# Mutations in a nanobody designed against ClpS

The target was the ATP-dependent Clp protease adapter protein ClpS from Gammaproteobacteria.

Target sequence: MAEDRFSTGTLELEEAETKVDRPPLFTVVFFNDDFTPMEFVVYVIQKFFGYDHAKSTEVMLQIHNKGKGYCGAFSQEIAETKSQQINQFSKENEHPLKTDIEELGKD

Starting nanobody, numbered sequentially along the chain: QWQLVESGGGLVQAGGSLRLSCTASGFTVSDYSTAWYRQTAGNEREWVAFIRRDGSTDYAKSVKGRFTISRDNAKNTVYLQMNSLKPEDTAVYYCATRRSRGLSNSPLHWGQGTPVTVSS

Predicted structure:
């Protein structure tokens, strides 16, 4: 009988309360550049993270006041993709806004 | 009062080079981010290059690899080195900053502009 990848016939539901370490999560970090308009940053946060206007504005103000702001929690690959998309979108709209990722729970 | 004064524009053949200067007075240019913009007839100003307070830079796709923005803090001046010029680079070039140490809703503070003409 040929084995294929979906023929694993046993679903292993959680055994009791055993905690499994999850892969680390990453957030997208926005950096202040002293130039990008506040409204563009709010728009980007709404567009890429689905935050409402109030929450997006809070993050924008963190970037403005503290130099950095943080959005979301994702696997590393997803966070990298979002960061790259945001950086490309910002260049297409002629703003110097930059993002990167940071591991959550590390600093 | 803050002033930005551009210079170095002129007429140049395609493939040639120019270096534009943007000299600041009334403030220290390295305390803020500075951009170069350009404007062709009948169009809005378009962003060209950006230098942050920390010295990091970014460029519009149309000029990346051909233009270099730099800053000389002792002269309070930002430069735009333009190489491999093309006729489509013909524009009035402006330097600009915002009077802000954070993200900004304030209008850009502009210089007077310096015209660049690239002939084919």
């Amino acid at each position: 009988m040929a084995e294929d990848r979906f023929s694993t016939g046993t679903l292993e539901l959680e055994e009791a309360e055993t905690k499994v370490d999850r892969p680390p999560l990453f957030t997208v970090v926005f950096f202040n550049d002293d130039f990008t308009p506040m409204e563009f940053v709010v728009y980007v946060i709404q567009k890429f993270f689905g935050y409402d206007h109030a929450k997006s504005t809070e993050v924008m103000l963190q970037i403005h006041n503290k130099g950095k702001g943080y959005c979301g929690a994702f696997s590393q690959e997803i966070a990298e993709t979002k960061s790259q998309q945001i950086n490309q979108f910002s260049k297409e709209n002629e703003h110097p806004l930059k993002t990167d990722i940071e591991e959550l729970g590390k600093d | 009062q803050w002033q930005l004064v551009e210079s170095g524009g002129g007429l140049v053949q395609a493939g040639g080079s120019l270096r534009l200067s943007c000299t600041a007075s009334g403030f220290t240019v390295s305390d803020y981010s500075t951009a170069w913009y350009r404007q062709t007839a009948g169009n809005e100003r378009e962003w060209v290059a950006f230098i942050r307070r920390d010295g990091s830079t970014d460029y519009a796709k149309s000029v990346k690899g051909r233009f270099t923005i730099s800053r000389d803090n002792a002269k309070n001046t930002v430069y735009l080195q333009m190489n491999s010029l093309k006729p489509e680079d013909t524009a009035v070039y402006y330097c600009a900053t915002r009077r802000s140490r954070g993200l900004s809703n304030s209008p850009l503070h502009w210089g007077q502009g310096t015209p660049v003409t690239v002939s084919s």

All structures and binding effects were model predictions, and experiments might show otherwise.

1. The starting nanobody served as the baseline. R52K shortened a CDR2 arginine that hydrogen-bonded to the backbone of target P96 and lay against target K98, despite their like charges. Following this mutation, the target was predicted to be bound less well than by the baseline, so R52 was kept. The variant could not be placed on the target with confidence. Because lysine preserved the charge, the loss suggested a need for arginine's reach or its broad, hydrogen-bonding guanidinium group.

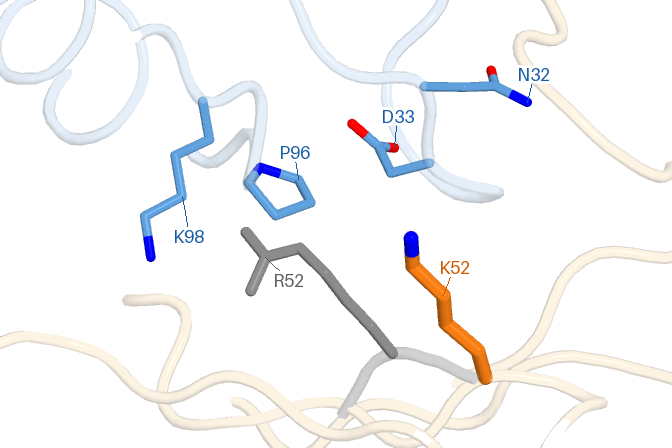
R52K near target N32, D33, P96 and K98, with the old side chain in gray, the new one in orange and target residues in blue. Only one of the repeated predictions is pictured each time, with dashes for its possible hydrogen bonds; the text goes by what most predictions agree on, which may be fewer bonds.

2. G102A added a methyl group to a CDR3 glycine whose backbone hydrogen-bonded to target D34. With this mutation, the binder was expected to bind less avidly, and it was not adopted. No dependable model of the new contacts emerged. Glycine allows backbone angles that other residues resist, so alanine may have strained the loop.

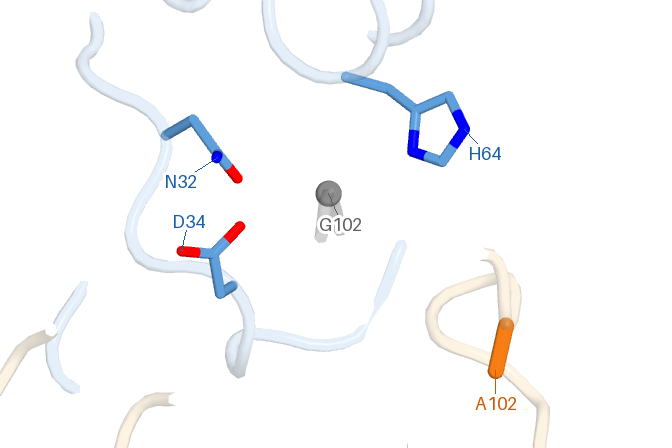
G102A laid onto the baseline pose, with target N32, D34 and H64.

3. D58T replaced a CDR2 aspartate that only grazed target K91 and K98. In models of the complex, the variant bound less favorably than the baseline, and D58 stayed. The placement of the threonine was uncertain. Opposite charges attract even without close packing, so the aspartate may have contributed through its proximity to these target lysines.

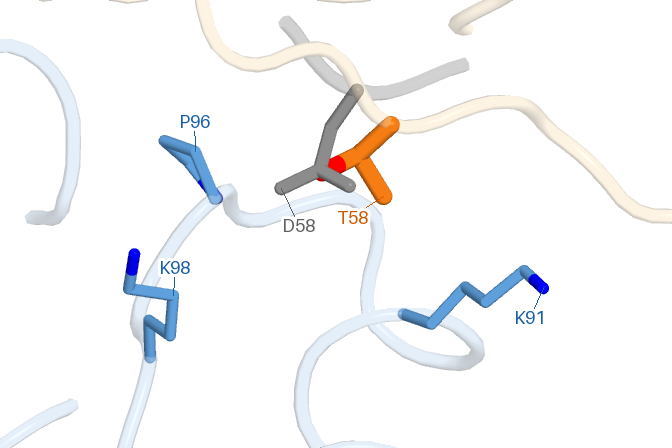
D58T with target K91, P96 and K98.

4. N105L put a hydrophobic side chain in place of a CDR3 asparagine that rested against target M38. The binder was predicted to grip the target less well, and N105 was retained. Leucine often suits a methionine neighbor, but the modelled complex was too uncertain to show such packing. The polar amide of asparagine possibly helped to organize this stretch of the loop.

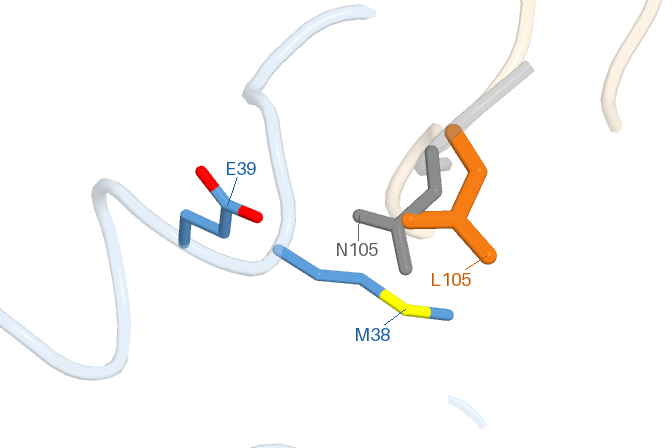
N105L with target M38 and E39.

5. N105P introduced proline at the same position beside target M38. Predicted affinity was severely compromised, and the baseline stood. The new contacts could not be assigned. Proline removes the backbone NH and restricts backbone rotation, which could explain why it cost more than leucine.

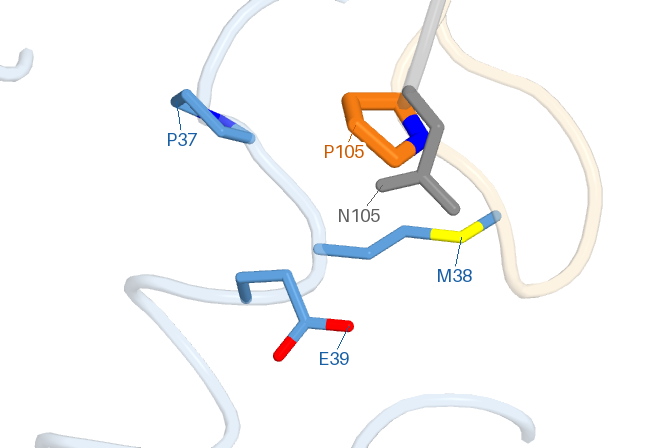
N105P laid onto the baseline pose, with target P37, M38 and E39.

6. G102S placed a small polar side chain on the CDR3 glycine that bonded through its backbone to target D34. Predicted affinity went down sharply, and glycine was kept. No reliable binding arrangement was obtained. The result fitted a need for glycine's flexibility, although the contacts did not explain why serine fared worse than alanine.

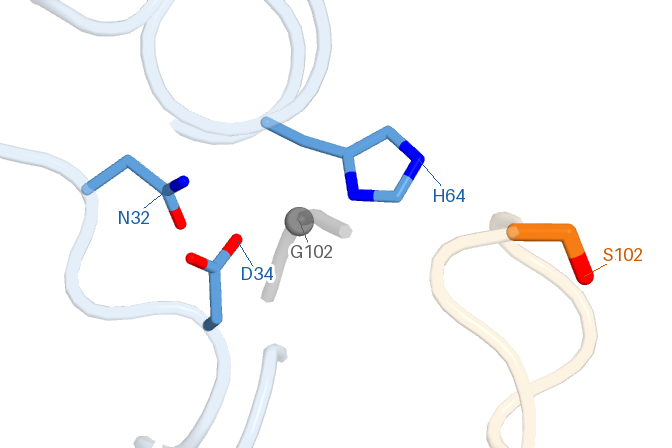
G102S laid onto the baseline pose, with target N32, D34 and H64.

7. S104Y enlarged a CDR3 serine whose backbone hydrogen-bonded to the backbones of target T36 and M38. Following this mutation, the target was predicted to be bound far less well, so S104 remained. The variant's position on the target was unresolved. Backbone pairing draws two chains close together, and there may have been too little room for an aromatic ring.

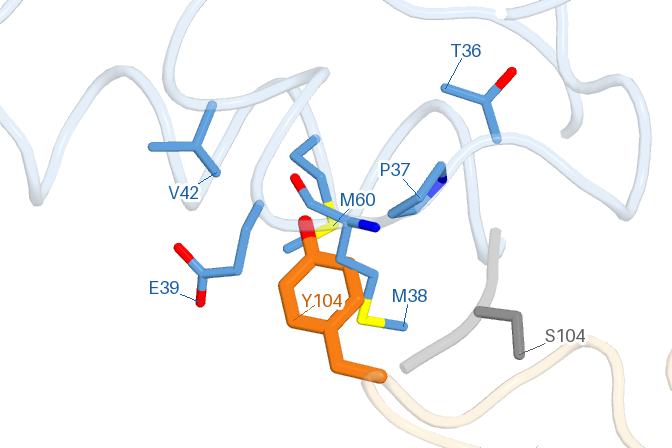
S104Y laid onto the baseline pose, with target T36, P37, M38, E39, V42 and M60.

8. L103H altered a CDR3 leucine nestled among target T36, M38, V41, M60, I63 and H64, with its backbone hydrogen-bonded to target N32 and H64. The binder was expected to bind less avidly, and the mutation was dropped. Histidine could not be located with confidence. Its polar ring was probably a poor match for this largely hydrophobic pocket, since burying polar atoms without partners is costly.

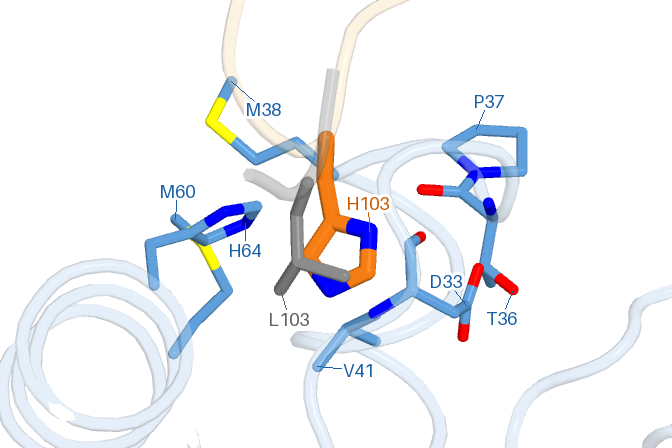
L103H with target T36, M38, V41, M60 and H64.

9. G102Y put a large aromatic residue at the glycine whose backbone bonded to target D34. In the modelled complex, the variant bound less favorably than the baseline, and it was set aside. Its contacts were uncertain. Tyrosine cost less than the much smaller serine, so bulk alone could not account for the losses here, and the removal of glycine's backbone freedom seemed the likelier shared cause.

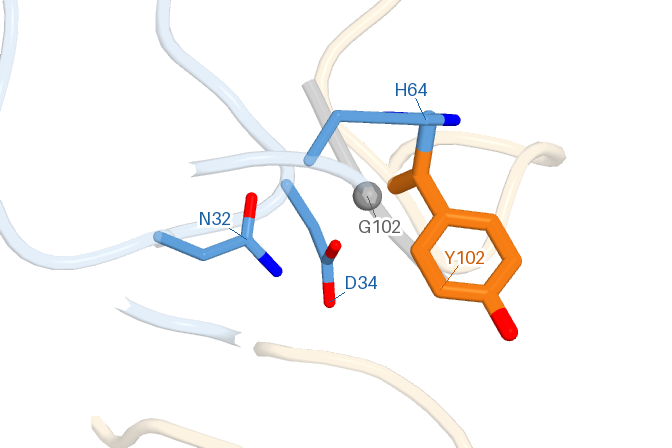
G102Y with target N32, D34 and H64.

10. A35D introduced a negative charge at a CDR1 alanine that touched target F35. The binder's predicted grip on the target was much weaker, and A35 was kept. No trustworthy structure resulted. In the baseline, binder S33, Y37, F50, R98 and L108 also gathered around target F35, so a carboxylate would probably have been shielded from water next to a nonpolar ring.

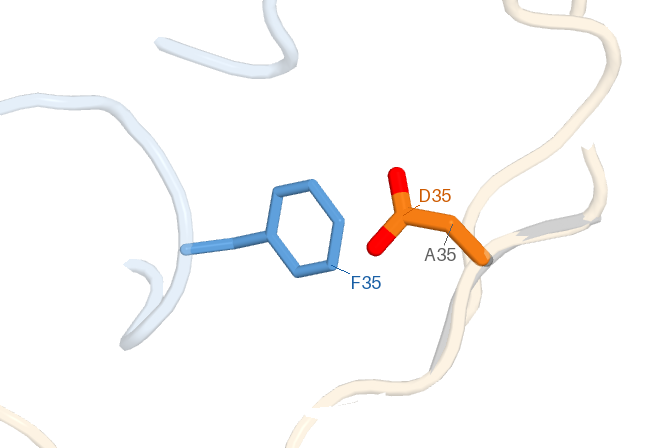
A35D laid onto the baseline pose, with target F35.

11. R98V substituted a short, branched residue for a CDR3 arginine that lay against target F35 and hydrogen-bonded to its backbone. Computed affinity was heavily compromised, leaving the baseline unchanged. The variant's contacts could not be established. Valine has neither the length nor a side-chain donor to make that hydrogen bond, which probably contributed to the loss.

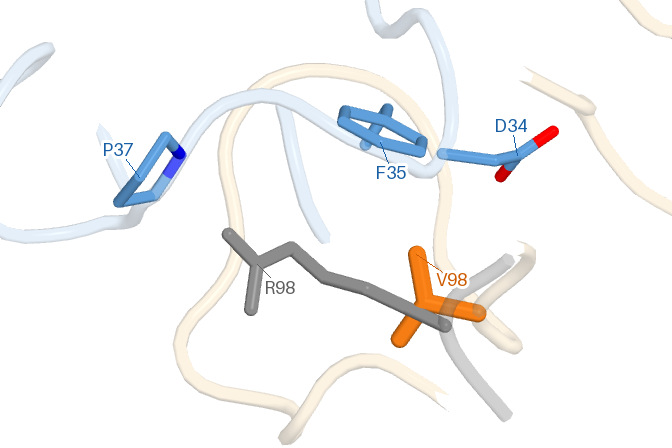
R98V laid onto the baseline pose, with target D34, F35 and P37.

12. R98K exchanged the same arginine, with its packing and hydrogen bond to target F35, for lysine. Predicted affinity went up, and this variant became the baseline. Binder K98 preserved both kinds of contact with target F35. Elsewhere, binder N105 gained a hydrogen bond to the backbone of target M38, while the backbone of binder R101 lost its bond to target N32. The slimmer lysine may have let CDR3 settle more favorably while still supplying a long-reaching donor.

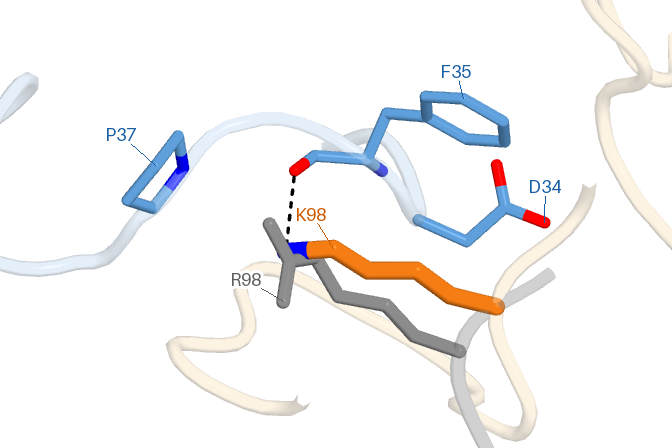
R98K with target D34, F35 and P37.

13. G102R placed a long, positive side chain on the CDR3 glycine, which in the new baseline only brushed target N32, D33, D34 and H64. Following this mutation, the target was predicted to be bound far more weakly, and G102 was retained. The model offered no credible arrangement of the complex. Any attraction to the nearby target aspartates was apparently outweighed, again consistent with a loop shape that depended on glycine.

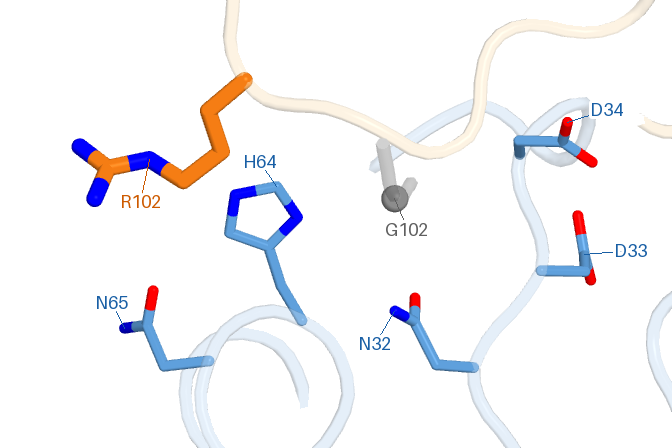
G102R laid onto the baseline pose, with target N32, D33, D34, H64 and N65.

14. L103F put an aromatic ring in place of the leucine that occupied the pocket of target T36, M38, V41, M60, I63 and H64. The binder was expected to bind more avidly, and the mutation joined R98K in the baseline. F103 kept the pocket contacts and the backbone hydrogen bonds to target N32, D33 and H64, and extended its packing to target N32, D33 and L97. Binder D54 also gained a salt bridge to target K98. Phenylalanine probably filled the pocket more completely than leucine, without the polarity of histidine.

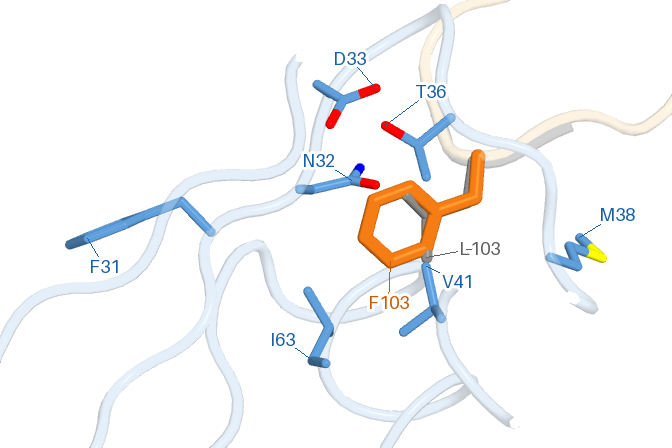
L103F with target F31, N32, D33, T36, M38, V41 and I63.

15. S104Q lengthened the neighboring CDR3 serine, whose backbone now paired with that of target T36. In models of the complex, the variant bound far less favorably than the baseline, and serine stayed. Where the glutamine would sit remained unclear. Since a flexible polar residue and the aromatic tyrosine had both caused large losses, small size seemed to matter at this position.

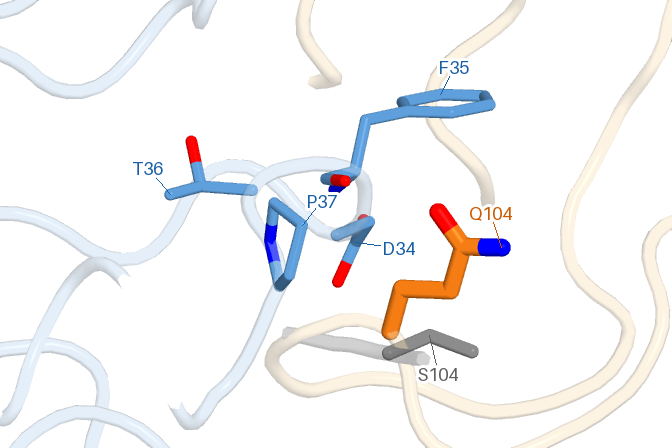
S104Q with target D34, F35, T36 and P37.

16. K98S shortened the binder lysine that lay along target F35 and hydrogen-bonded to its backbone. The binder was predicted to grip the target much less well, so lysine was kept. Serine still touched target F35 but bonded to the backbone of target D34 instead. Binder D54 lost its salt bridge to target K98, which now contacted binder R52. At target M38, binder N105 traded its hydrogen bond for packing, and binder S104 gained a backbone bond. Together with the valine result, this suggested that a long donor reaching the backbone of target F35 mattered more than the replacement contacts.

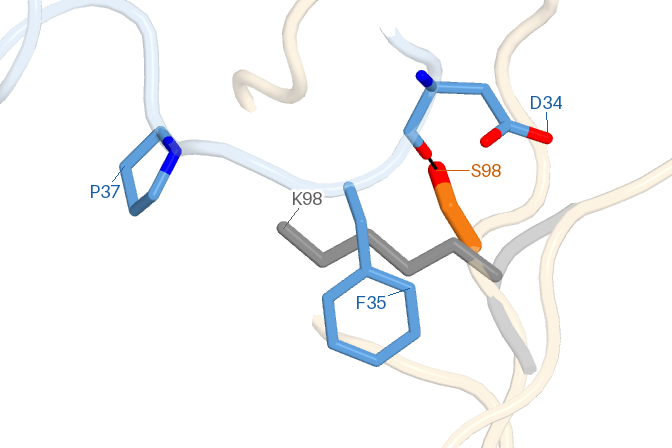
K98S in the binder, with target D34, F35 and P37.

17. A35I placed a larger hydrophobic residue at the CDR1 alanine that touched target F35. Predicted affinity was severely compromised, and alanine was retained. Isoleucine still contacted target F35, but binder F50 no longer did, and binder N105 lost its hydrogen bond to the backbone of target M38. The added bulk may have kept the target's ring from seating fully, and crowding could also have contributed to the loss with aspartate.

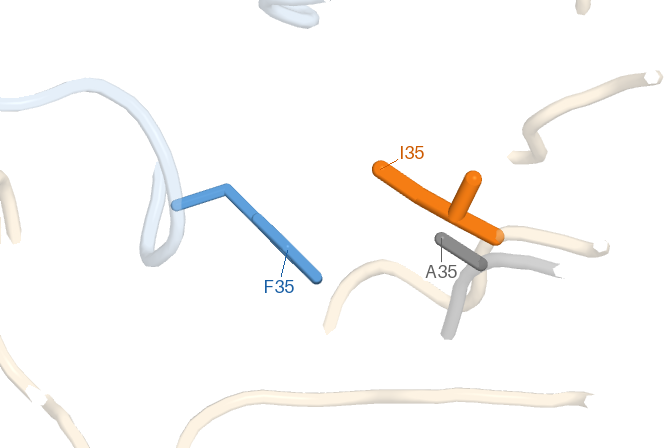
A35I with target F35.

The best design carried R98K and L103F. It was predicted to bind far better than the starting nanobody, and its interface was modelled with moderate confidence.

Final sequence: QWQLVESGGGLVQAGGSLRLSCTASGFTVSDYSTAWYRQTAGNEREWVAFIRRDGSTDYAKSVKGRFTISRDNAKNTVYLQMNSLKPEDTAVYYCATKRSRGFSNSPLHWGQGTPVTVSS

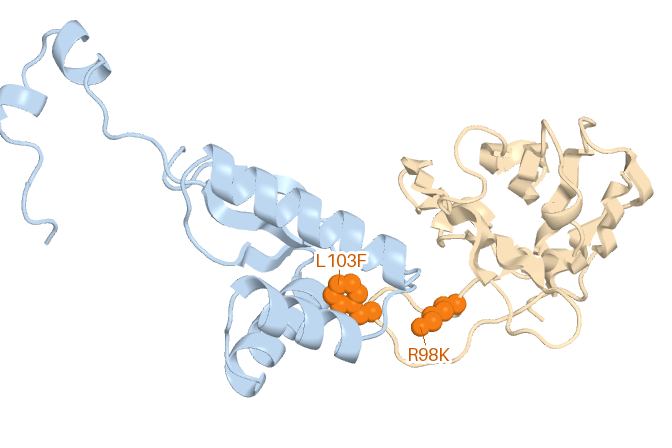
The whole final complex, with the target in pale blue, the binder in pale orange and the side chains changed by R98K and L103F as orange spheres.

Overall, the predictions favored a binder that filled the target's hydrophobic pocket and enclosed target F35. The pocket, lined by target M38, V41, M60, I63 and L97, was best served by a large nonpolar residue at binder position 103, with phenylalanine ahead of leucine and histidine behind it. The surrounding loop did best with glycine at 102, a small serine at 104 pairing with the backbone of target T36, and asparagine at 105 bonding to the backbone of target M38. Around target F35, the predictions favored a small, nonpolar alanine at binder position 35, alongside S33, F50 and L108, and a long hydrogen-bond donor at 98, preferably lysine.

In CDR2, the preferred residues were arginine at 52, reaching the backbone of target P96, and aspartate at 58, which formed a salt bridge with target K91 in the final model. Binder D54 paired similarly with target K98, although it was never varied. The predictions argued against any of the tested side chains at binder position 102, a polar ring at 103, bulk at 104, leucine or proline at 105, negative charge or bulk at 35, and short residues at 98.